Designing a minibinder against PriC

A threonine sits in a loop of the target, where both its hydroxyl group and its backbone are available for hydrogen bonds. The target is the restart primosome assembly protein PriC from Pasteurellaceae, and facing it is a helical minibinder of 85 residues.

Target sequence: MTNFTQSILEKCTIFAPYLTHKVQISSVLFQLSEGQVADFLQEIEKTCQLVTEQSQPLYTAFYAKRLVEQFDLLNKVVKNLQNAKNTKMPNFKSNYRFAKNLAYLPACKKREEYHKALRALNEKISWLIEQAQQSQTAELKNYFEAQIAETEYRKQKCLIAIEELSGKEN

Starting binder: SEERERLRKEAKELATMVAIKGENNPEVVERFLDVLAKYYGISPEGLEFIKEKVKDPDIYEELLRVALYGPEAVYRLLKLLLRAQ

This is the structural model for those sequences.
Amino acid sequence: MTNFTQSILEKCTIFAPYLTHKVQISSVLFQLSEGQVADFLQEIEKTCQLVTEQSQPLYTAFYAKRLVEQFDLLNKVVKNLQNAKNTKMPNFKSNYRFAKNLAYLPACKKREEYHKALRALNEKISWLIEQAQQSQTAELKNYFEAQIAETEYRKQKCLIAIEELSGKEN
Amino acid sequence: SEERERLRKEAKELATMVAIKGENNPEVVERFLDVLAKYYGISPEGLEFIKEKVKDPDIYEELLRVALYGPEAVYRLLKLLLRAQ
Repeated sequence: MTNFTQSILEKCTIFAPYLTHKVQISSVLFQLSEGQVADFLQEIEKTCQLVTEQSQPLYTAFYAKRLVEQFDLLNKVVKNLQNAKNTKMPNFKSNYRFAKNLAYLPACKKREEYHKALRALNEKISWLIEQAQQSQTAELKNYFEAQIAETEYRKQKCLIAIEELSGKEN
Repeated sequence: SEERERLRKEAKELATMVAIKGENNPEVVERFLDVLAKYYGISPEGLEFIKEKVKDPDIYEELLRVALYGPEAVYRLLKLLLRAQ
């Protein structure tokens, strides 16, 4: 029982590079029909808990079967993500030097580090826009546009951090 | 405790910095992992294993994305990696 559920959970480590990727899974095996891979993995972990909590063999067998089916379905979906990821194109590289330990910097130096990061993110966005414009397939263009959206979110996080430092100084 | 609150605050700051600068600053990621190990009680052996696993570029890239959601989300990734140990 414990060895069985632990074996499934150990196999779930293959999902580690995909936790934040959004997927659609229309199946009675999952409560969700759309979400991040991490959300479906959480449902698998709940099923593991249900297997270990049963006292009756028929309920144990039911949840064990469900657990295997959930794993197999998520694994199939993630293999499609693996195939898409393996076709991605070259990465952007930044030349900025950053401080190693923020905890000991005065607020003004922390703000300077975040402004440096903001400049690097803006340069990456400009580079990504150029890549999307030069893309010869819809698939490649969609890849770079998704990267732009992710980088804009990182930029939003950076701006919030700068704002929080200004509040401390006031 | 004071030490635990200091670690929590540092972990939050480092998660932000990793999400923003970690792509080109692996030393920030390493510091972040050190702080998370102290805060969540990850053994030195577990931390060493995690540091080896994050050398995989696919895992590293996902660590950067998970950091956007804060240090607890990253800890969930670390627990997943430790299952492979």

All structures and binding effects here are computed predictions rather than laboratory measurements.

That threonine is T20, and the binder's fourth helix meets it with E62, R65 and Y69. The binder's first helix lies against target K110, Y114 and C158, while its fifth covers a largely nonpolar patch around target A16, L19 and L41. Each step is compared with the parent sequence, meaning the best design so far.

Q: If R31→F/L64→M/L77→R goes into the binder, is the complex predicted to be more or less stable?

A: Far less stable. In the parent sequence, L77 rests on target A16 and L19, the backbone of L64 hydrogen-bonds to target R154, and R31 grazes target N101. The variant cannot be placed reliably on the target. Pushing a charged arginine into a nonpolar patch is a plausible cause, but the three changes cannot be separated.

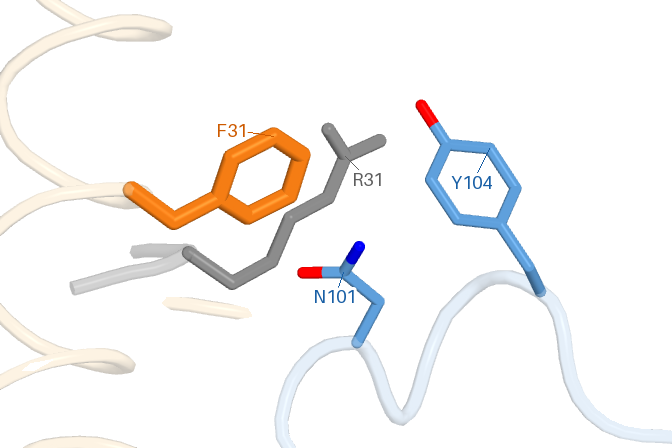
Binder change R31→F beside target N101 and Y104, with the old side chain in gray, the new one in orange and target residues in blue. Only one of the repeated predictions is pictured each time, with dashes for its possible hydrogen bonds; the description keeps to bonds found in a majority of the models.

Q: Would K21→A count as an affinity-maturing change?

A: Yes, predicted affinity improves, and the change is carried forward. Alanine keeps the lysine's contact with target F98 but gives up its salt bridge to E113. Nearby, binder M17 gains contacts with target A103 and K110, and binder N25 bonds to the backbone of target A99. Binder E10 and R65 lose some packing. Perhaps removing a long side chain lets its neighbours settle better, repaying the lost salt bridge.

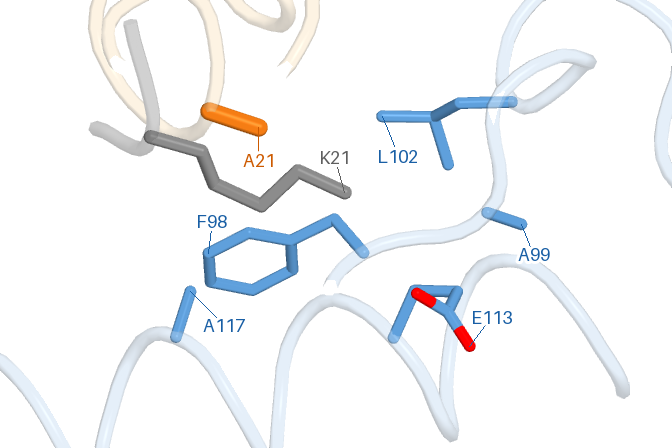
Binder change K21→A with target F98, A99 and E113.

Q: Would leaving E27→S off the panel mean missing a better binder?

A: No, it is predicted to bind about the same, and E27 stays. The glutamate, in the second helix, lies against target K100, whereas serine hydrogen-bonds to that residue's backbone. The exchange appears to be an even one.

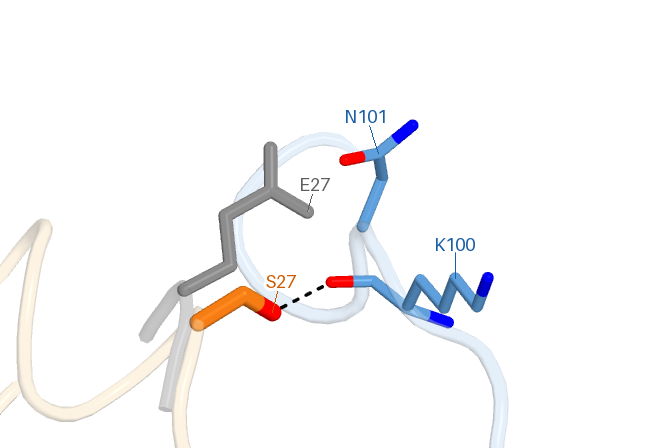
Binder change E27→S near target K100 and N101.

Q: Would E62→V/Y69→F/R83→D tighten or loosen the grip on the target?

A: Loosen it greatly, by prediction. Binder E62 nestles against the target loop from P17 to T20, bonding to the backbone of L19 and T20 and to the T20 hydroxyl. Y69 bonds to target Q36, and R83 pairs with target E45. Afterwards the binder shifts, V62 and D83 hold no lasting contact, and F69 only brushes target Y153. Losing so much polar anchoring probably matters, though no single change can be blamed.

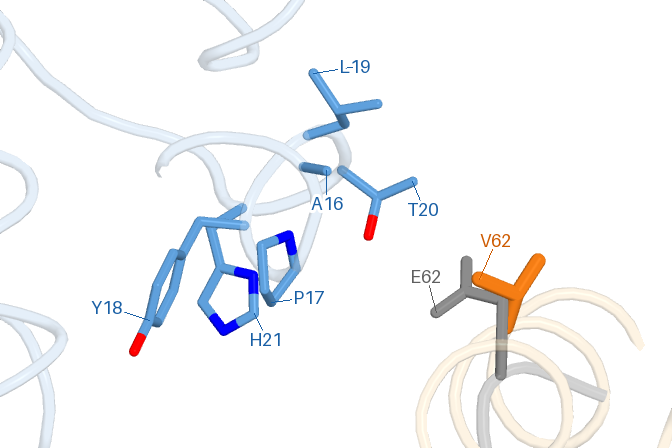
Binder change E62→V against target residues A16 to H21.

Q: Would I20→W/E62→V/L68→Y leave the design binding any differently from the parent sequence?

A: Yes, it is expected to bind far more weakly. Binder I20 normally sits against target C158, and L68 against target Y153 and R154. Large rings may crowd those sites, while valine cannot supply the side-chain hydrogen bonds of E62. No dependable arrangement emerges for this variant, so these remain guesses.

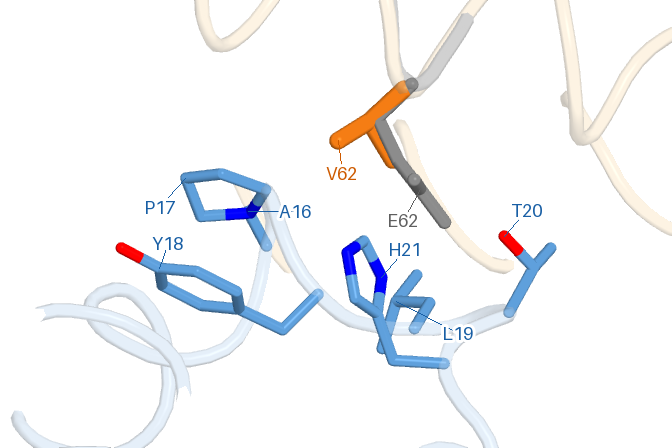
Binder change E62→V, with the variant laid onto the earlier design's pose, beside target A16 to H21.

Q: With N25→F in the binder, is the modelled complex more or less stable?

A: Less stable. The asparagine, in a binder loop, hydrogen-bonds to the backbone of target A99. Phenylalanine instead leans on target K100 and L102, and binder E61 gains a salt bridge to target K85. The new contacts apparently do not make up for a well-placed polar one.

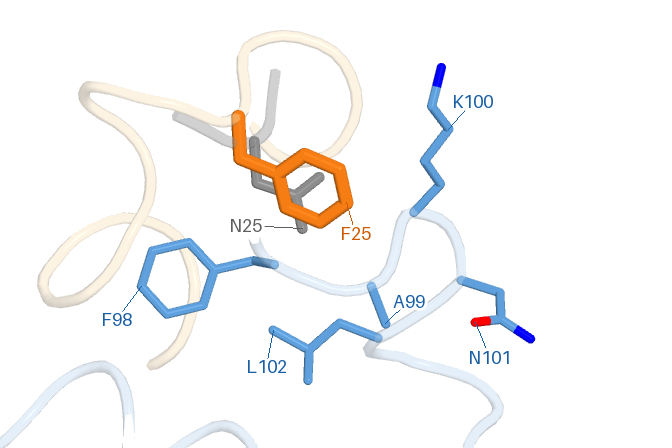
Binder change N25→F with target A99, K100 and L102.

Q: Does E62→S mature the binder's affinity?

A: No, predicted affinity stays flat, so the parent sequence keeps E62. Serine gives up the glutamate's bonds to target L19 and T20, but still touches P17 and finds the backbone of A16 for a hydrogen bond. Binder E61 also pairs with target K85. A small polar residue may suffice if it still bonds to this stretch of backbone.

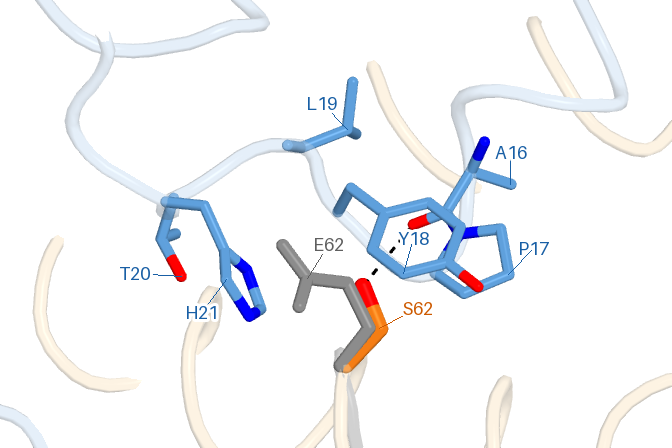
Binder change E62→S beside target A16, P17, L19 and T20.

Q: If we pass over L80→I, do we miss a better binder?

A: No, computed binding is about the same, and L80 remains. This fifth-helix leucine touches target C12, T13, A16, L19 and L41. Isoleucine keeps only L19 and L41, and the bridge from binder E61 to target K85 appears again. The patch seems to tolerate a different shape of hydrophobic side chain.

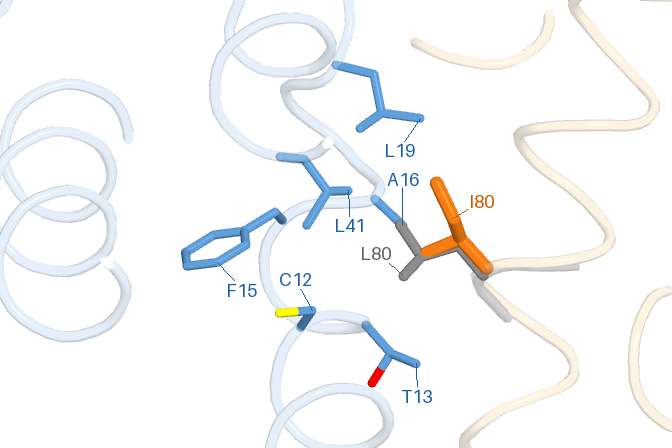
Binder change L80→I among target C12, T13, A16, L19 and L41.

Q: Does T16→I/A19→P/E62→H tighten or loosen the predicted grip?

A: It loosens it sharply. Position 16 only skims the target before and after. Proline loses the backbone hydrogen bond that A19 makes to target R154, and histidine finds no steady hold on the T20 loop. The binder shifts, and its L64 and R65 lose their bonds to target R154 and T20. Proline may distort the first helix, but its effect is not isolated here.

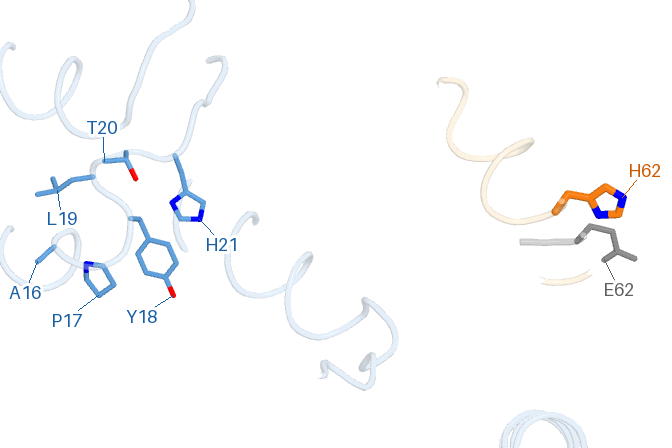
Binder change E62→H facing target A16 to H21.

Q: Does E62→F make the design bind any differently from the parent sequence?

A: Yes, more weakly, according to the prediction. The ring lies on target A16 and L19 but replaces none of the glutamate's hydrogen bonds. Binder R65 moves its bond from target T20 to the backbone of P17, while binder Y69 and L77 lose contact with target T20 and A16, respectively. Nonpolar bulk seems to unsettle the neighbours.

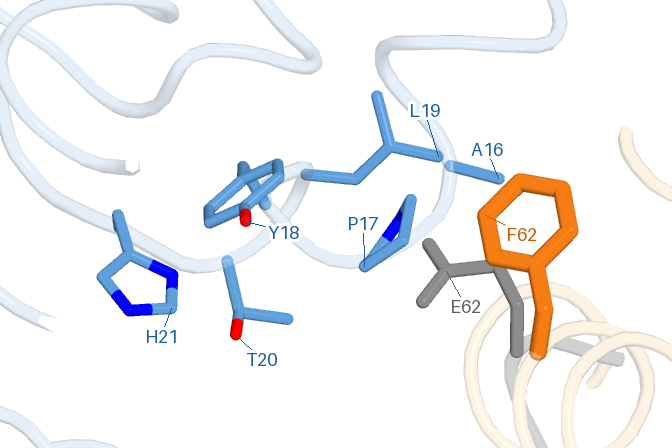
Binder change E62→F near target A16, P17, L19 and T20.

Q: If the binder takes E13→W/L64→Q/R65→Y, should we expect a more or a less stable complex?

A: A much less stable one. In the parent sequence, E13 forms a salt bridge with target K110, the L64 backbone bonds to target R154, and R65 bonds to target T20 while lying against E150. The variant has no trustworthy placement to inspect. Replacing charged contact residues with aromatic rings may be costly, though the glutamine could contribute too.

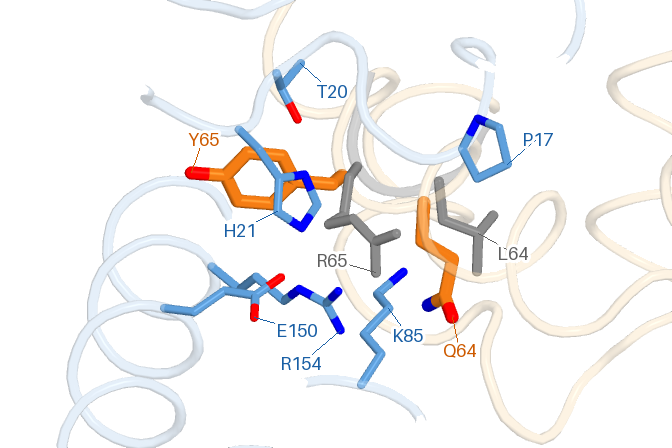
Binder changes R65→Y/L64→Q with target T20, K85, E150 and R154.

Q: Is L68→Q an affinity-maturing change?

A: No, it erodes predicted affinity. The fourth-helix leucine rests against target Y153 and R154. Glutamine keeps Y153 and gains a bond from its backbone to target K157, but loses R154, and the bond from binder L64 to R154 goes too. Although binder E61 gains its bridge to target K85, the likely lesson is that leucine better suits the tyrosine ring and the arginine's nonpolar stem.

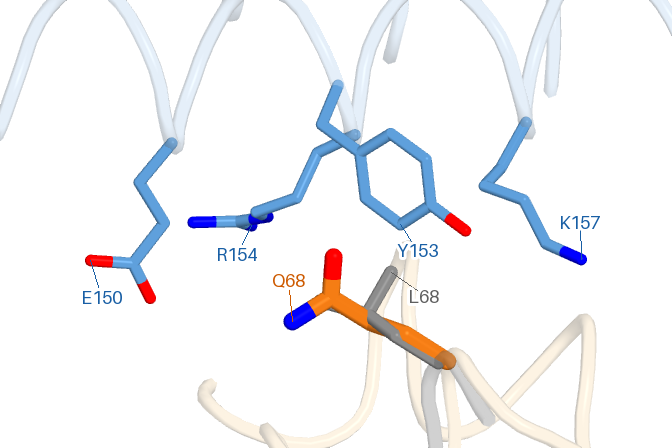
Binder change L68→Q beside target Y153, R154 and K157.

Q: Would dropping R83→D from the panel cost us a better binder?

A: No, modelled binding is about equal, and R83 is retained. Arginine lies on target L9 and E10 and pairs with E45, whereas aspartate merely grazes that end of the site. The contacts do not explain why reversing the charge costs so little. The result does suggest that the earlier loss with E62→V/Y69→F/R83→D is not due to R83→D alone.

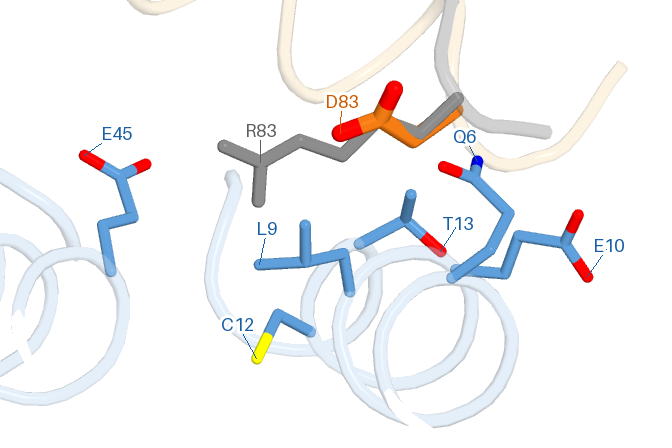
Binder change R83→D near target L9, E10 and E45.

Q: Would E62→I give a tighter or a looser hold on the target?

A: A far looser one, as modelled. Isoleucine keeps only the contact with target P17 and makes no hydrogen bond to the loop. Binder D58 also loses its salt bridge to target K85, and binder R65 its bond to target T20. Set beside serine and phenylalanine, this suggests that position 62 needs to bond to the target's backbone, which may also keep R65 in place.

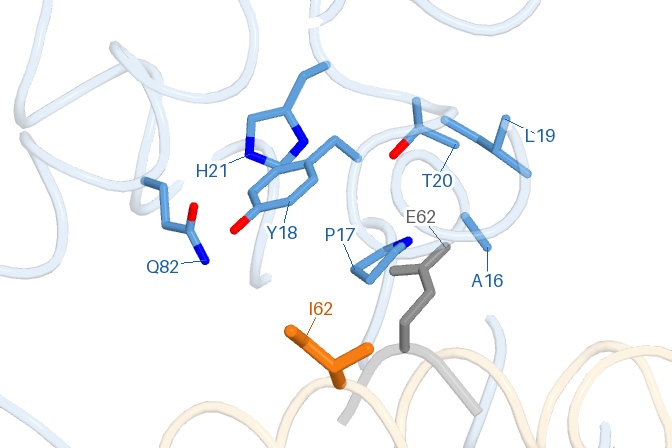
Binder change E62→I with target P17, L19, T20 and Q82.

Q: Would T16→D/R31→E/Y69→E alter binding relative to the parent sequence?

A: Yes, predicted binding is stronger, and all three changes are carried forward. Binder T16 and R31 hardly reach the target, but D16 forms a salt bridge with target K157, and E31 lies against target Y104 and hydrogen-bonds to it. Binder I20 also gains contact with K157. E69 loses the tyrosine's contact with target T20 and its bond to Q36. Acidic side chains plausibly suit this lysine-rich surface, but the credit belongs to the set.

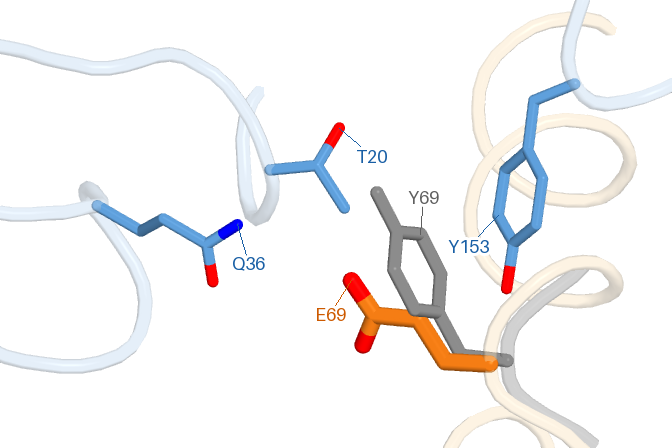
Binder change Y69→E beside target T20, Q36 and Y153.

Q: If V66→A goes into the binder, is the computed complex more or less stable?

A: More stable, and the change is kept. Valine and alanine both make only glancing contact with target T20, so the position's own contacts do not explain the gain. Elsewhere, binder E69 and R76 now hydrogen-bond to target Q36, and R76 rests on target A38. The smaller side chain may let the fourth and fifth helices sit more favorably.

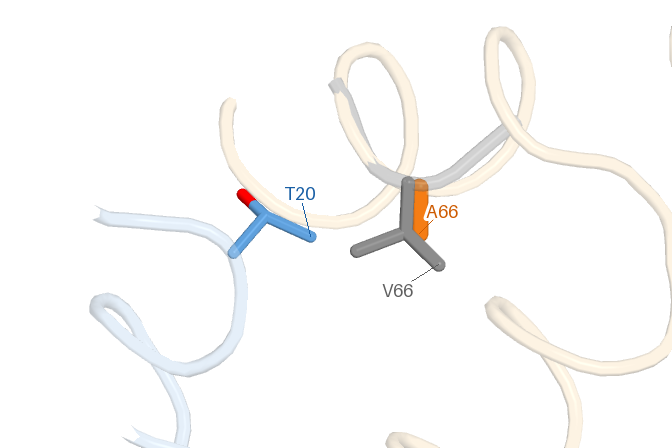
Binder change V66→A next to target T20.

The best design overall carries T16→D/K21→A/R31→E/V66→A/Y69→E. It is predicted to bind far better than the starting binder, and its interface is modelled with confidence.

Final binder: SEERERLRKEAKELADMVAIAGENNPEVVEEFLDVLAKYYGISPEGLEFIKEKVKDPDIYEELLRAALEGPEAVYRLLKLLLRAQ

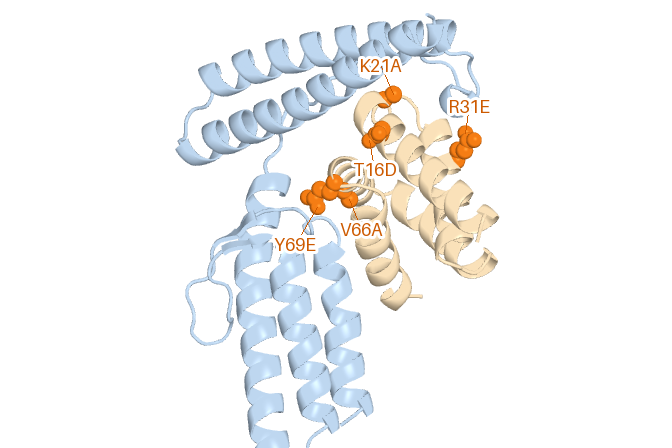
The whole final complex, with the target in pale blue, the binder in pale orange and the side chains that differ from the start as orange spheres.

What, then, does PriC want from a binder? Around its T20 loop, the predictions favor hydrogen bonds: glutamate or serine at binder position 62, with R65 alongside. They favor leucine over glutamine at 68, against target Y153 and R154, and asparagine over phenylalanine at 25. The best design also keeps hydrophobic M17, I20, L77 and L80, with isoleucine tolerated at 80, and bonds to target R154 through the backbone of A19 and L64.

The predicted gains come from small side chains at binder positions 21 and 66, and from acidic ones at 16, 31 and 69 taken together, facing target K157, Y104 and Q36. Binder positions 27 and 83 tolerate the changes tried. The clearest thing to avoid is a nonpolar residue at 62. Proline at 19, arginine at 77 and large rings at 13, 20, 65 or 68 also deserve caution, although each is seen only in combination with other changes.